A phenylalanine near the C-terminus was the landmark of this site, an exposed aromatic ring at one end of a largely acidic, helical surface. It belonged to a rubrerythrin diiron-binding domain-containing protein from the DPANN group, the target for a 70-residue minibinder. All structures and binding effects described here were predicted, and none was measured.

Target sequence: MDLKEALKVALEMEQKGHKIYKDAAERTANPHVRETFNYLADQEIHHITEIEDYIASESPVQELKGDTQTQVQDFFTTTTQKFKEKTALAEDDVKAYETGMDLERKGYAFYKQQYEQATGEEAKKFFDFLMHQENAHYELLEKDYEYLSDTIGFFGKEEEHMFEGG

Starting binder: MTEEELEAFFAELRRLAGKAKNPRAARKIFNKVFRKHFRPDSASVAERKKLFRGWLKYIRREKKRKRRRQ

In silico complex, binder last:
């Protein structure tokens, strides 16, 4: 896959992700979940803009604006402090976290592949940065779910009862 | 994920089973060990859930064995 084709695929992936996160944020009754998905939707906008600029100018922007691993971790910390009272996750929220994690996994795999295949240092740097951001977003979703659930949502009531059976 | 990688992953989980006092602790341990051994592209969410279920079953069987032998 050449660079131009890779950037077009990337753009489609990021646009799909933005819609998924935006829709989940609008649907949820949980304010913590809404803040996380609005944050991720905003991060997708940074990616979309940077990819569009790369396609148009045939070179990557000098400064990538998506949040680093540390900044995403800071968002998690701030958000958990802001919403100290945990609200149980609704079934649709659980599905949204699972969908988001698979989306970020697929994005990570795609950018890793493009990084490995890239022959120019600018393309390598671009895909490396996006690959690490996808990993950070995956970890955010994982940690958010971990924080918000008492095991019922992500793994279901069956898994919780396994500890009680004895 | 290779069989060797999975065995190393589960060997570490088994060593930490005693710290999994409740479902939340088990999930935290699983997530931490998974991140140590793997990357997001190592497994789908569905495969990851299967691995977690297998570990929960292991913990349950170990707790039953300890109670019967004590």
């Amino acid at each position: 896959m050449d660079l131009k084709e890779a950037l077009k695929v990337a753009l489609e992936m990021e646009q799909k992700g933005h819609k998924i996160y935006k829709d989940a944020a609008e649907r949820t009754a949980n304010p913590h979940v809404r803040e996380t998905f609005n944050y991720l939707a905003d991060q997708e906008i940074h990616h979309i803009t940077e990819i569009e600029d790369y396609i148009a100018s045939e070179s990557p922007v000098q400064e990538l604006k998506g949040d680093t691993q540390t900044q995403v971790q800071d968002f998690f910390t701030t958000t958990t402090q802001k919403f100290k009272e945990k609200t149980a996750l609704a079934e649709d929220d659980v599905k949204a976290y699972e969908t988001g994690m698979d989306l970020e996994r697929k994005g990570y795999a795609f950018y890793k592949q493009q990084y490995e295949q890239a022959t120019g240092e600018e393309a390598k740097k671009f895909f490396d940065f996006l690959m690490h951001q996808e990993n950070a977003h995956y970890e955010l979703l994982e940690k958010d779910y971990e924080y918000l659930s008492d095991t019922i949502g992500f793994f279901g009531k069956e898994e919780e009862h396994m500890f009680e059976g004895g | 994920m290779t069989e060797e990688e999975l065995e190393a992953f589960f060997a570490e989980l088994r060593r930490l089973a005693g710290k999994a006092k409740n479902p939340r602790a088990a999930r935290k341990i699983f997530n931490k060990v998974f991140r140590k051994h793997f990357r997001p592209d190592s497994a789908s969410v569905a495969e990851r859930k299967k691995l977690f279920r297998g570990w929960l079953k292991y913990i349950r069987r170990e707790k039953k064995r300890k109670r019967r032998r004590q």

That ring, target F163, initially touched binder P23, A26, L56 and I59. The binder's second helix ran along target E139, E142, E146 and D150, the following loop lay against target Y108 and Y138, and the third helix stretched from target E98 to F163. Each mutant was compared with the parent, meaning the best binder at that point.

P23→F with R24→H was predicted to destabilize the complex greatly. In the parent, P23 rested against target F163 and R24 formed a salt bridge with target D150. The mutant could not be placed reliably, and neither replacement could be blamed alone.

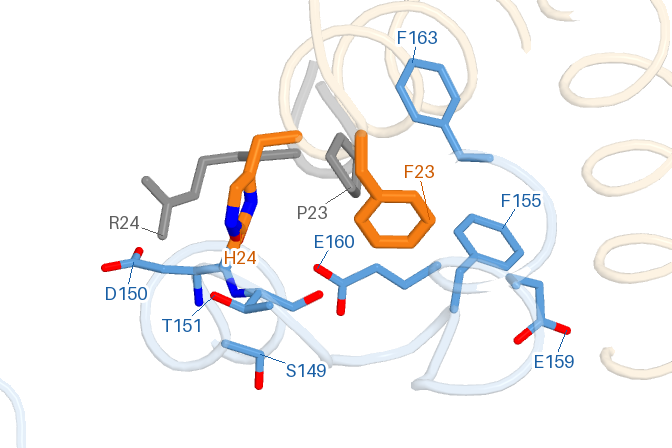
P23→F and R24→H near target D150, F155 and F163, with old side chains gray, new ones orange and target residues blue. Only one of the repeated predictions is pictured each time, with dashes for its possible hydrogen bonds; the text counts only contacts that most of the models share.

R24→L with F52→M was computed to be unfavorable. Leucine gave up the salt bridge to target D150 and found no lasting partner, while methionine only grazed target F155, where the phenylalanine had packed. Binder A26 and L56 also lost hydrophobic contacts, so both charge pairing and packing may have suffered.

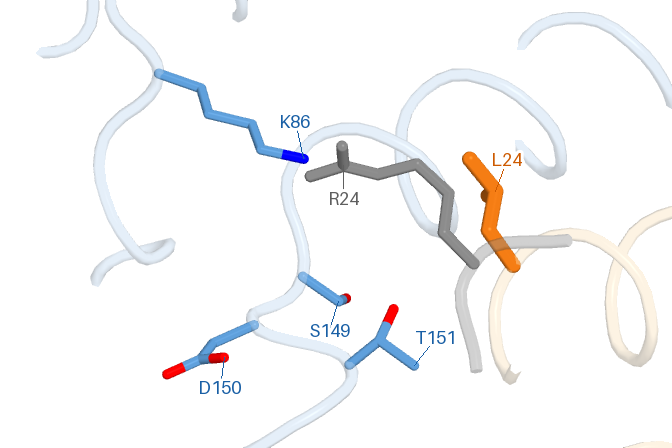
R24→L beside target K86, S149, D150 and T151.

R35→I plus K64→R was expected to hurt badly. Binder R35 had lain against target E139 and paired with E142, whereas binder K64 hardly reached the target. No dependable arrangement emerged, but removing a positive charge from that acidic patch seemed the likelier cause.

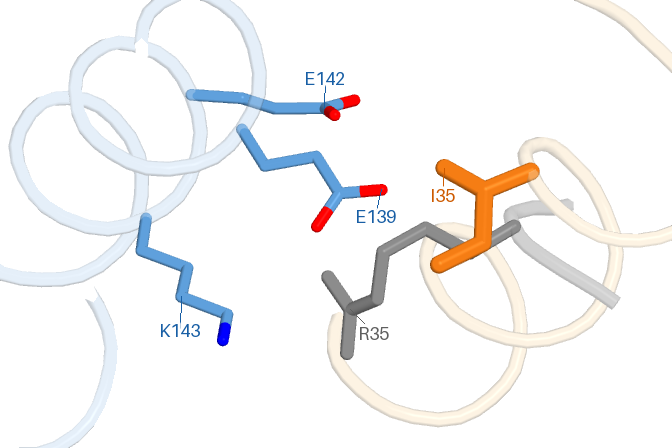
R35→I near target E139, E142 and K143.

For P40→E with S44→D, the computed effect was strongly unfavorable. Binder P40 had nestled among target R105, Y108, N135 and Y138, and binder S44 had brushed target D102 and R105. The mutant's position was uncertain, though a carboxylate plausibly fitted poorly between tyrosines, and the other may have been repelled by target D102.

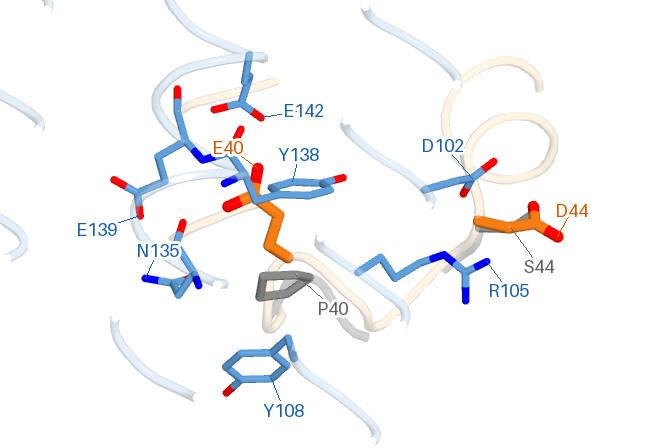
P40→E and S44→D laid onto the parent's pose, near target D102, R105, Y108 and Y138.

R39→K with S44→T was predicted to stabilize the complex, and both were carried forward. Lysine kept arginine's contact with target Y108, while threonine packed against target R105, which serine had scarcely reached. Elsewhere, binder P23 gained target F155 as binder K49 left F154 and F155. Threonine's extra methyl group offered a reasonable explanation, but the replacements were not separated.

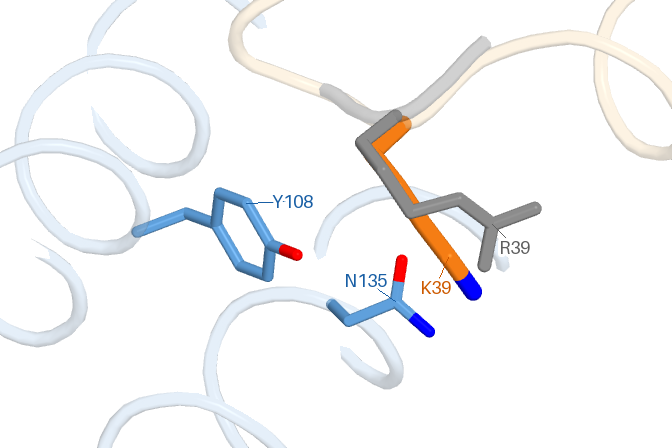
R39→K beside target Y108 and N135.

A43→G together with L56→P was expected to hurt severely. Binder A43 had only skimmed target R105, but binder L56 had covered target E159, M162 and F163. No trustworthy complex was obtained. Proline probably disturbed the third helix as well as removing that packing, and glycine may have loosened the loop.

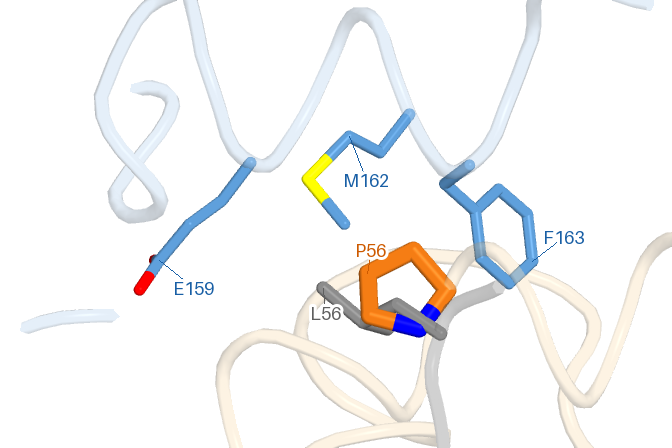
L56→P laid onto the parent's pose, facing target E159, M162 and F163.

On its own, R24→H was computed to be favorable, and this mutant became the parent. Histidine surrendered the salt bridge to target D150 but still packed there, reached F155, and hydrogen-bonded to the target backbone at S149 and T151. A compact polar ring apparently suited this target loop better than a long charged chain. In hindsight, that pointed to P23→F as the first mutant's problem.

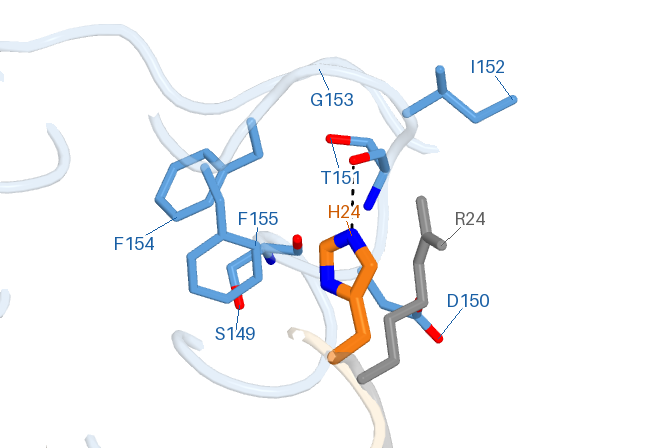
R24→H against target S149, D150, T151 and F155.

K28→R with H37→R was expected to help, and both were kept. Like the lysine, R28 packed against target E146 and paired with D150, while binder position 37 had no persistent contact before or after. Neighboring binder R27 gained hydrogen bonds to target S149 and the E146 backbone. Those bonds, or added positive charge near an acidic target, might have contributed, though neither replacement could claim the credit.

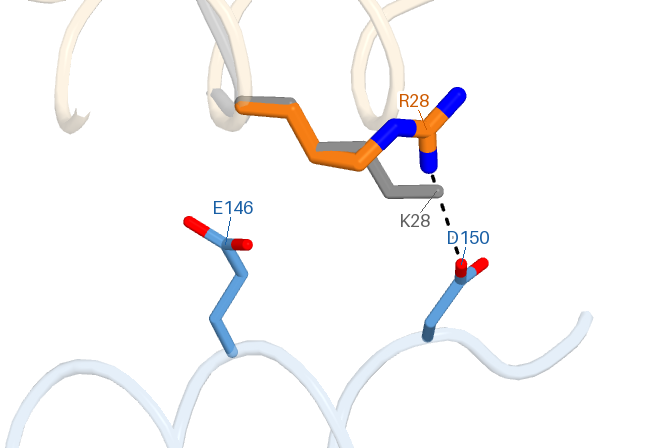
K28→R next to target E146 and D150.

N31→F was predicted to destabilize the complex substantially. Asparagine had touched target E142 and hydrogen-bonded to E146. Phenylalanine packed on both and on target Y145, but could not supply that bond, and binder H24 and R27 lost bonds to the target backbone. The extra bulk seemed to disrupt a polar network worth more than the new packing.

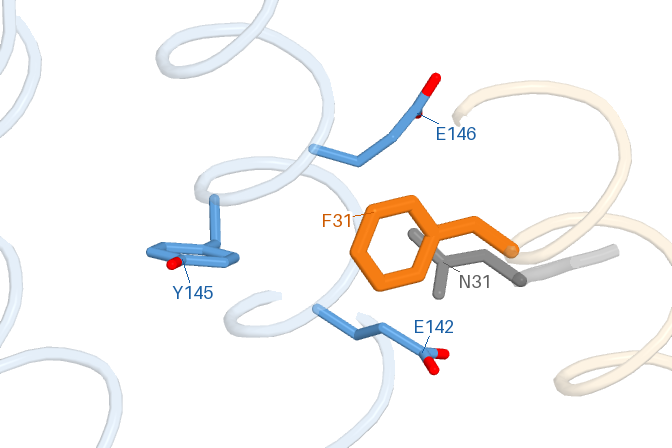
N31→F among target E142, Y145 and E146.

The pair F52→W and R53→P was computed to be highly unfavorable. Binder F52 had leaned on target F155, and binder R53 had no regular partner. With no credible placement for the mutant, a proline-distorted helix and an oversized indole both remained possible causes.

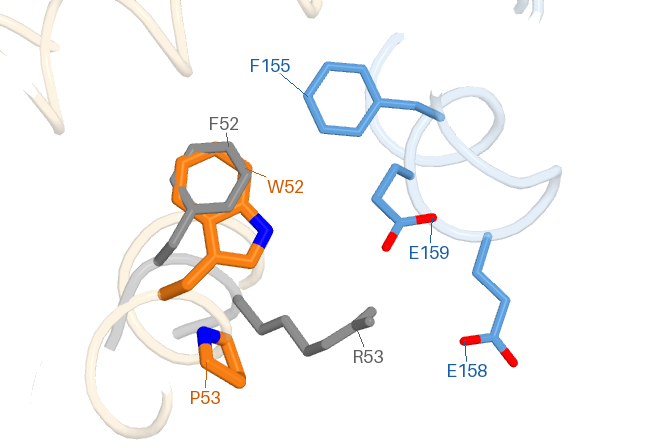
F52→W and R53→P laid onto the parent's pose, near target F155, E158 and E159.

D41→L with V45→K was expected to hurt considerably. Binder D41 had paired with target K112, but leucine lay toward target E134, N135 and Y138 instead. Binder V45 had packed on target E98, M101 and D102, with a backbone hydrogen bond to D102, whereas lysine touched only target R105. The loop appeared to have slipped from its seat.

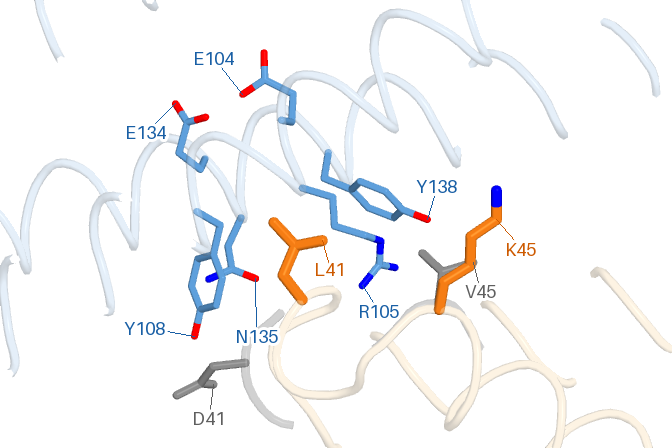
D41→L and V45→K near target R105, Y108, N135 and Y138, with the old binder laid onto the new pose.

A20→I was computed to be roughly neutral and was not kept. Isoleucine packed against target F163, which alanine had only brushed, but binder L56 lost its hold on the same ring. One hydrophobic contact seemingly substituted for another.

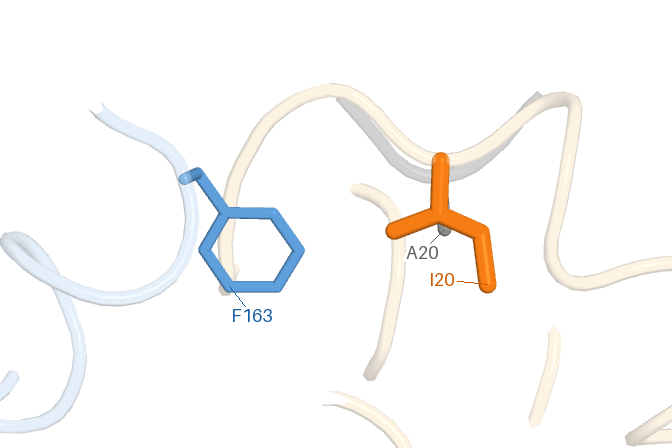
A20→I beside target F163.

Combining P40→N with R48→L was predicted to destabilize the complex sharply. Besides changing the proline seated between the target's tyrosines, this removed an arginine that hydrogen-bonded to target Y138 and formed a salt bridge with E142. Leucine could do neither, which probably mattered, although the mutant's contacts were too uncertain to read.

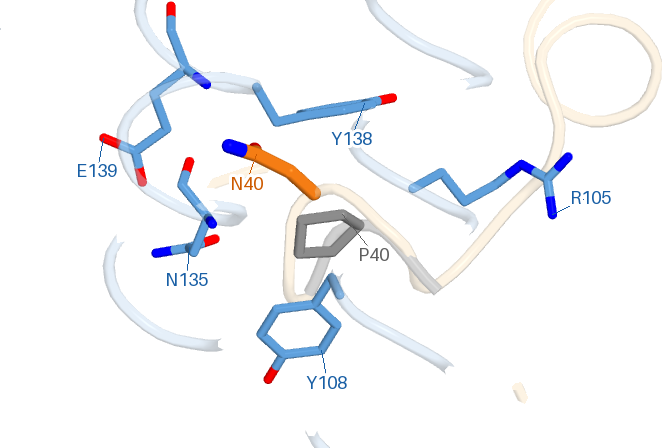
P40→N laid onto the parent's pose, among target R105, Y108, N135 and Y138.

P40→W alone was expected to hurt a great deal. Tryptophan retained proline's partners and even added a hydrogen bond to target N135, yet binder R28, N31 and R35 lost packing along the target's glutamates. The large ring may have displaced the second helix, or the loop may have needed proline's rigidity. A preference for proline also fitted the earlier glutamate and asparagine mutants.

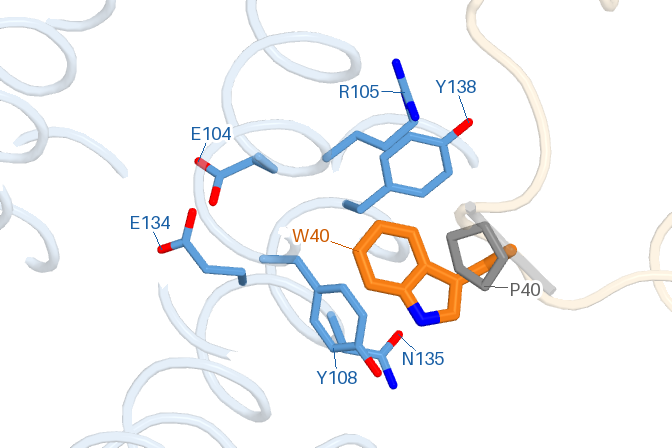
P40→W near target R105, Y108, N135 and Y138, with the old binder laid onto the new pose.

P23→V with F52→Y was computed to be very unfavorable. Proline had contacted target F155, E160 and F163, while valine touched E159 and F163. Tyrosine stayed on target F155 and hydrogen-bonded to E159. However, binder H24 and R27 lost bonds to the target backbone, and H24 left target F155, which perhaps outweighed the gains.

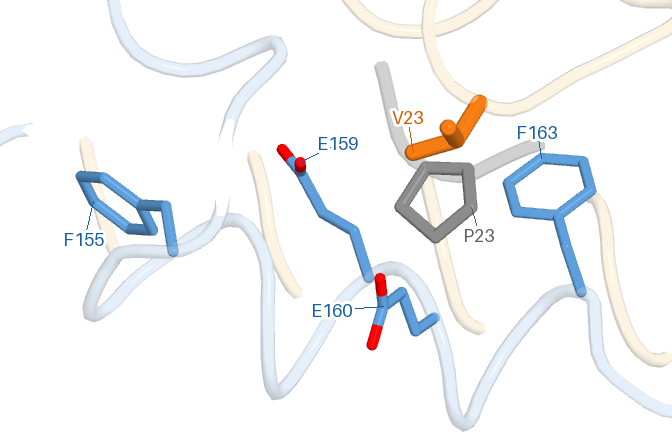
P23→V near target F155, E159, E160 and F163.

Together, A20→G and A43→G were expected to hurt. Before and after, these positions only grazed target F163 and R105, respectively, although binder R27 lost its bond to the target's E146 backbone. The local contacts explained little; more flexible loops were one possibility.

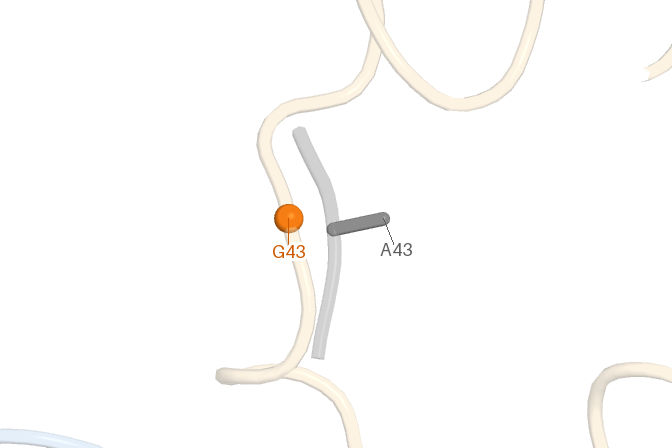
A43→G, with no target residue close enough to be drawn.

H24→R with K39→R, restoring two starting residues, was predicted to destabilize the complex. R24 regained the salt bridge to target D150 but lost histidine's packing on target F154 and F155 and its bond to the T151 backbone. Binder position 39 touched target Y108 either way. This agreed with the earlier isolated preference for histidine.

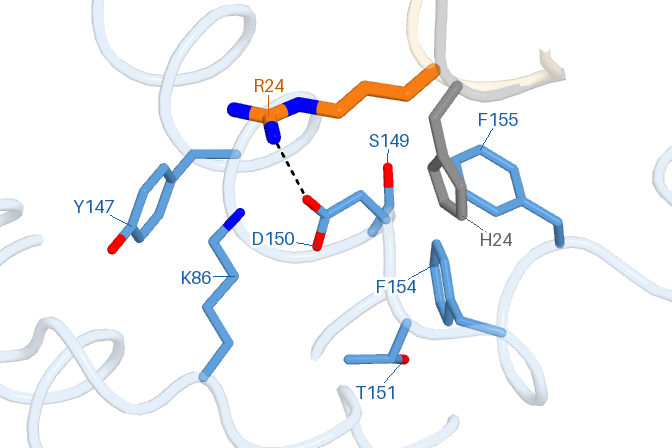
H24→R near target D150, T151, F154 and F155.

For I59→W with R60→Y, the computed effect was heavily unfavorable. Binder I59 had packed on target F163, but tryptophan found no stable contact. Tyrosine took up target F163 in place of arginine's partner, M162. The binder shifted and its P23 lost target E160 and F163, suggesting that this end accommodated the paired aromatics poorly.

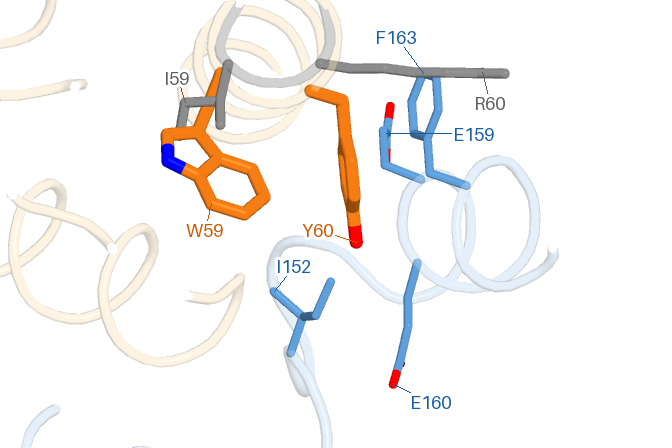
I59→W and R60→Y near target E159, E160 and F163, with the old binder laid onto the new pose.

K21→V plus T44→D was expected to hurt markedly. Valine brushed target F163 as lysine had, and aspartate kept threonine's contact with target R105, so the direct contacts gave no explanation. Binder H24 and R27 did lose hydrogen bonds, and the reduced positive charge may have suited this acidic surface less well.

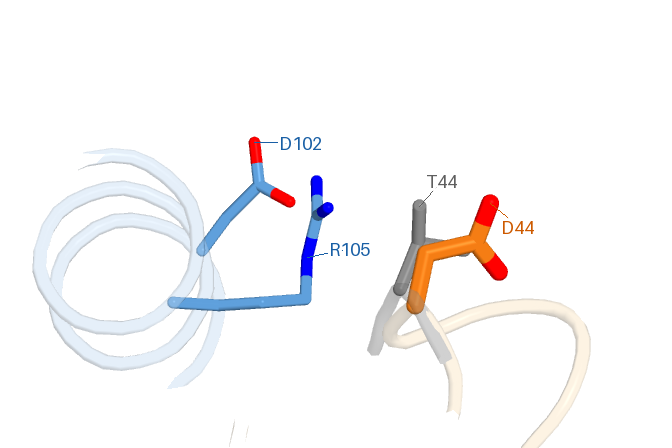
T44→D beside target D102 and R105.

The best design overall carried R24→H, K28→R, H37→R, R39→K and S44→T, which together were predicted to stabilize the complex greatly relative to the start.

Final binder: MTEEELEAFFAELRRLAGKAKNPHAARRIFNKVFRKRFKPDSATVAERKKLFRGWLKYIRREKKRKRRRQ

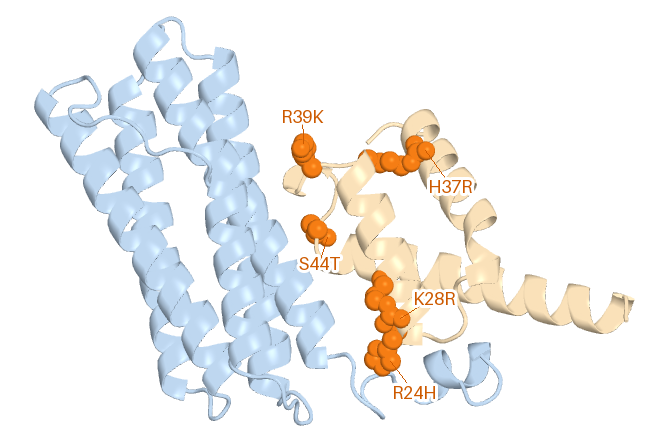
The whole final complex, with the target pale blue, the binder pale orange and side chains that differ from the start as orange spheres.

The predictions favored a polar, mostly basic second helix on the binder: H24 against the target's D150–F155 loop, R27 and N31 as hydrogen-bond donors, and R28 and R35 pairing with target carboxylates. In the binder's loop they favored compact, rigid P40 between target Y108 and Y138, acidic D41 by target K112, and K39 with T44, which were supported only as a pair. The preferred third helix offered small, hydrophobic V45 and basic R48 and K49, while binder F52, L56, I59 and R60 joined P23 over target F155, M162 and F163. Many of those preferences rested on modelled contacts or double mutants.

The predictions argued against large aromatics at binder positions 31 and 40 and, less directly, against prolines within the third helix, glycines in the loops and aspartate at position 44. New contacts were generally not expected to help when they came at the cost of the second helix's existing interactions.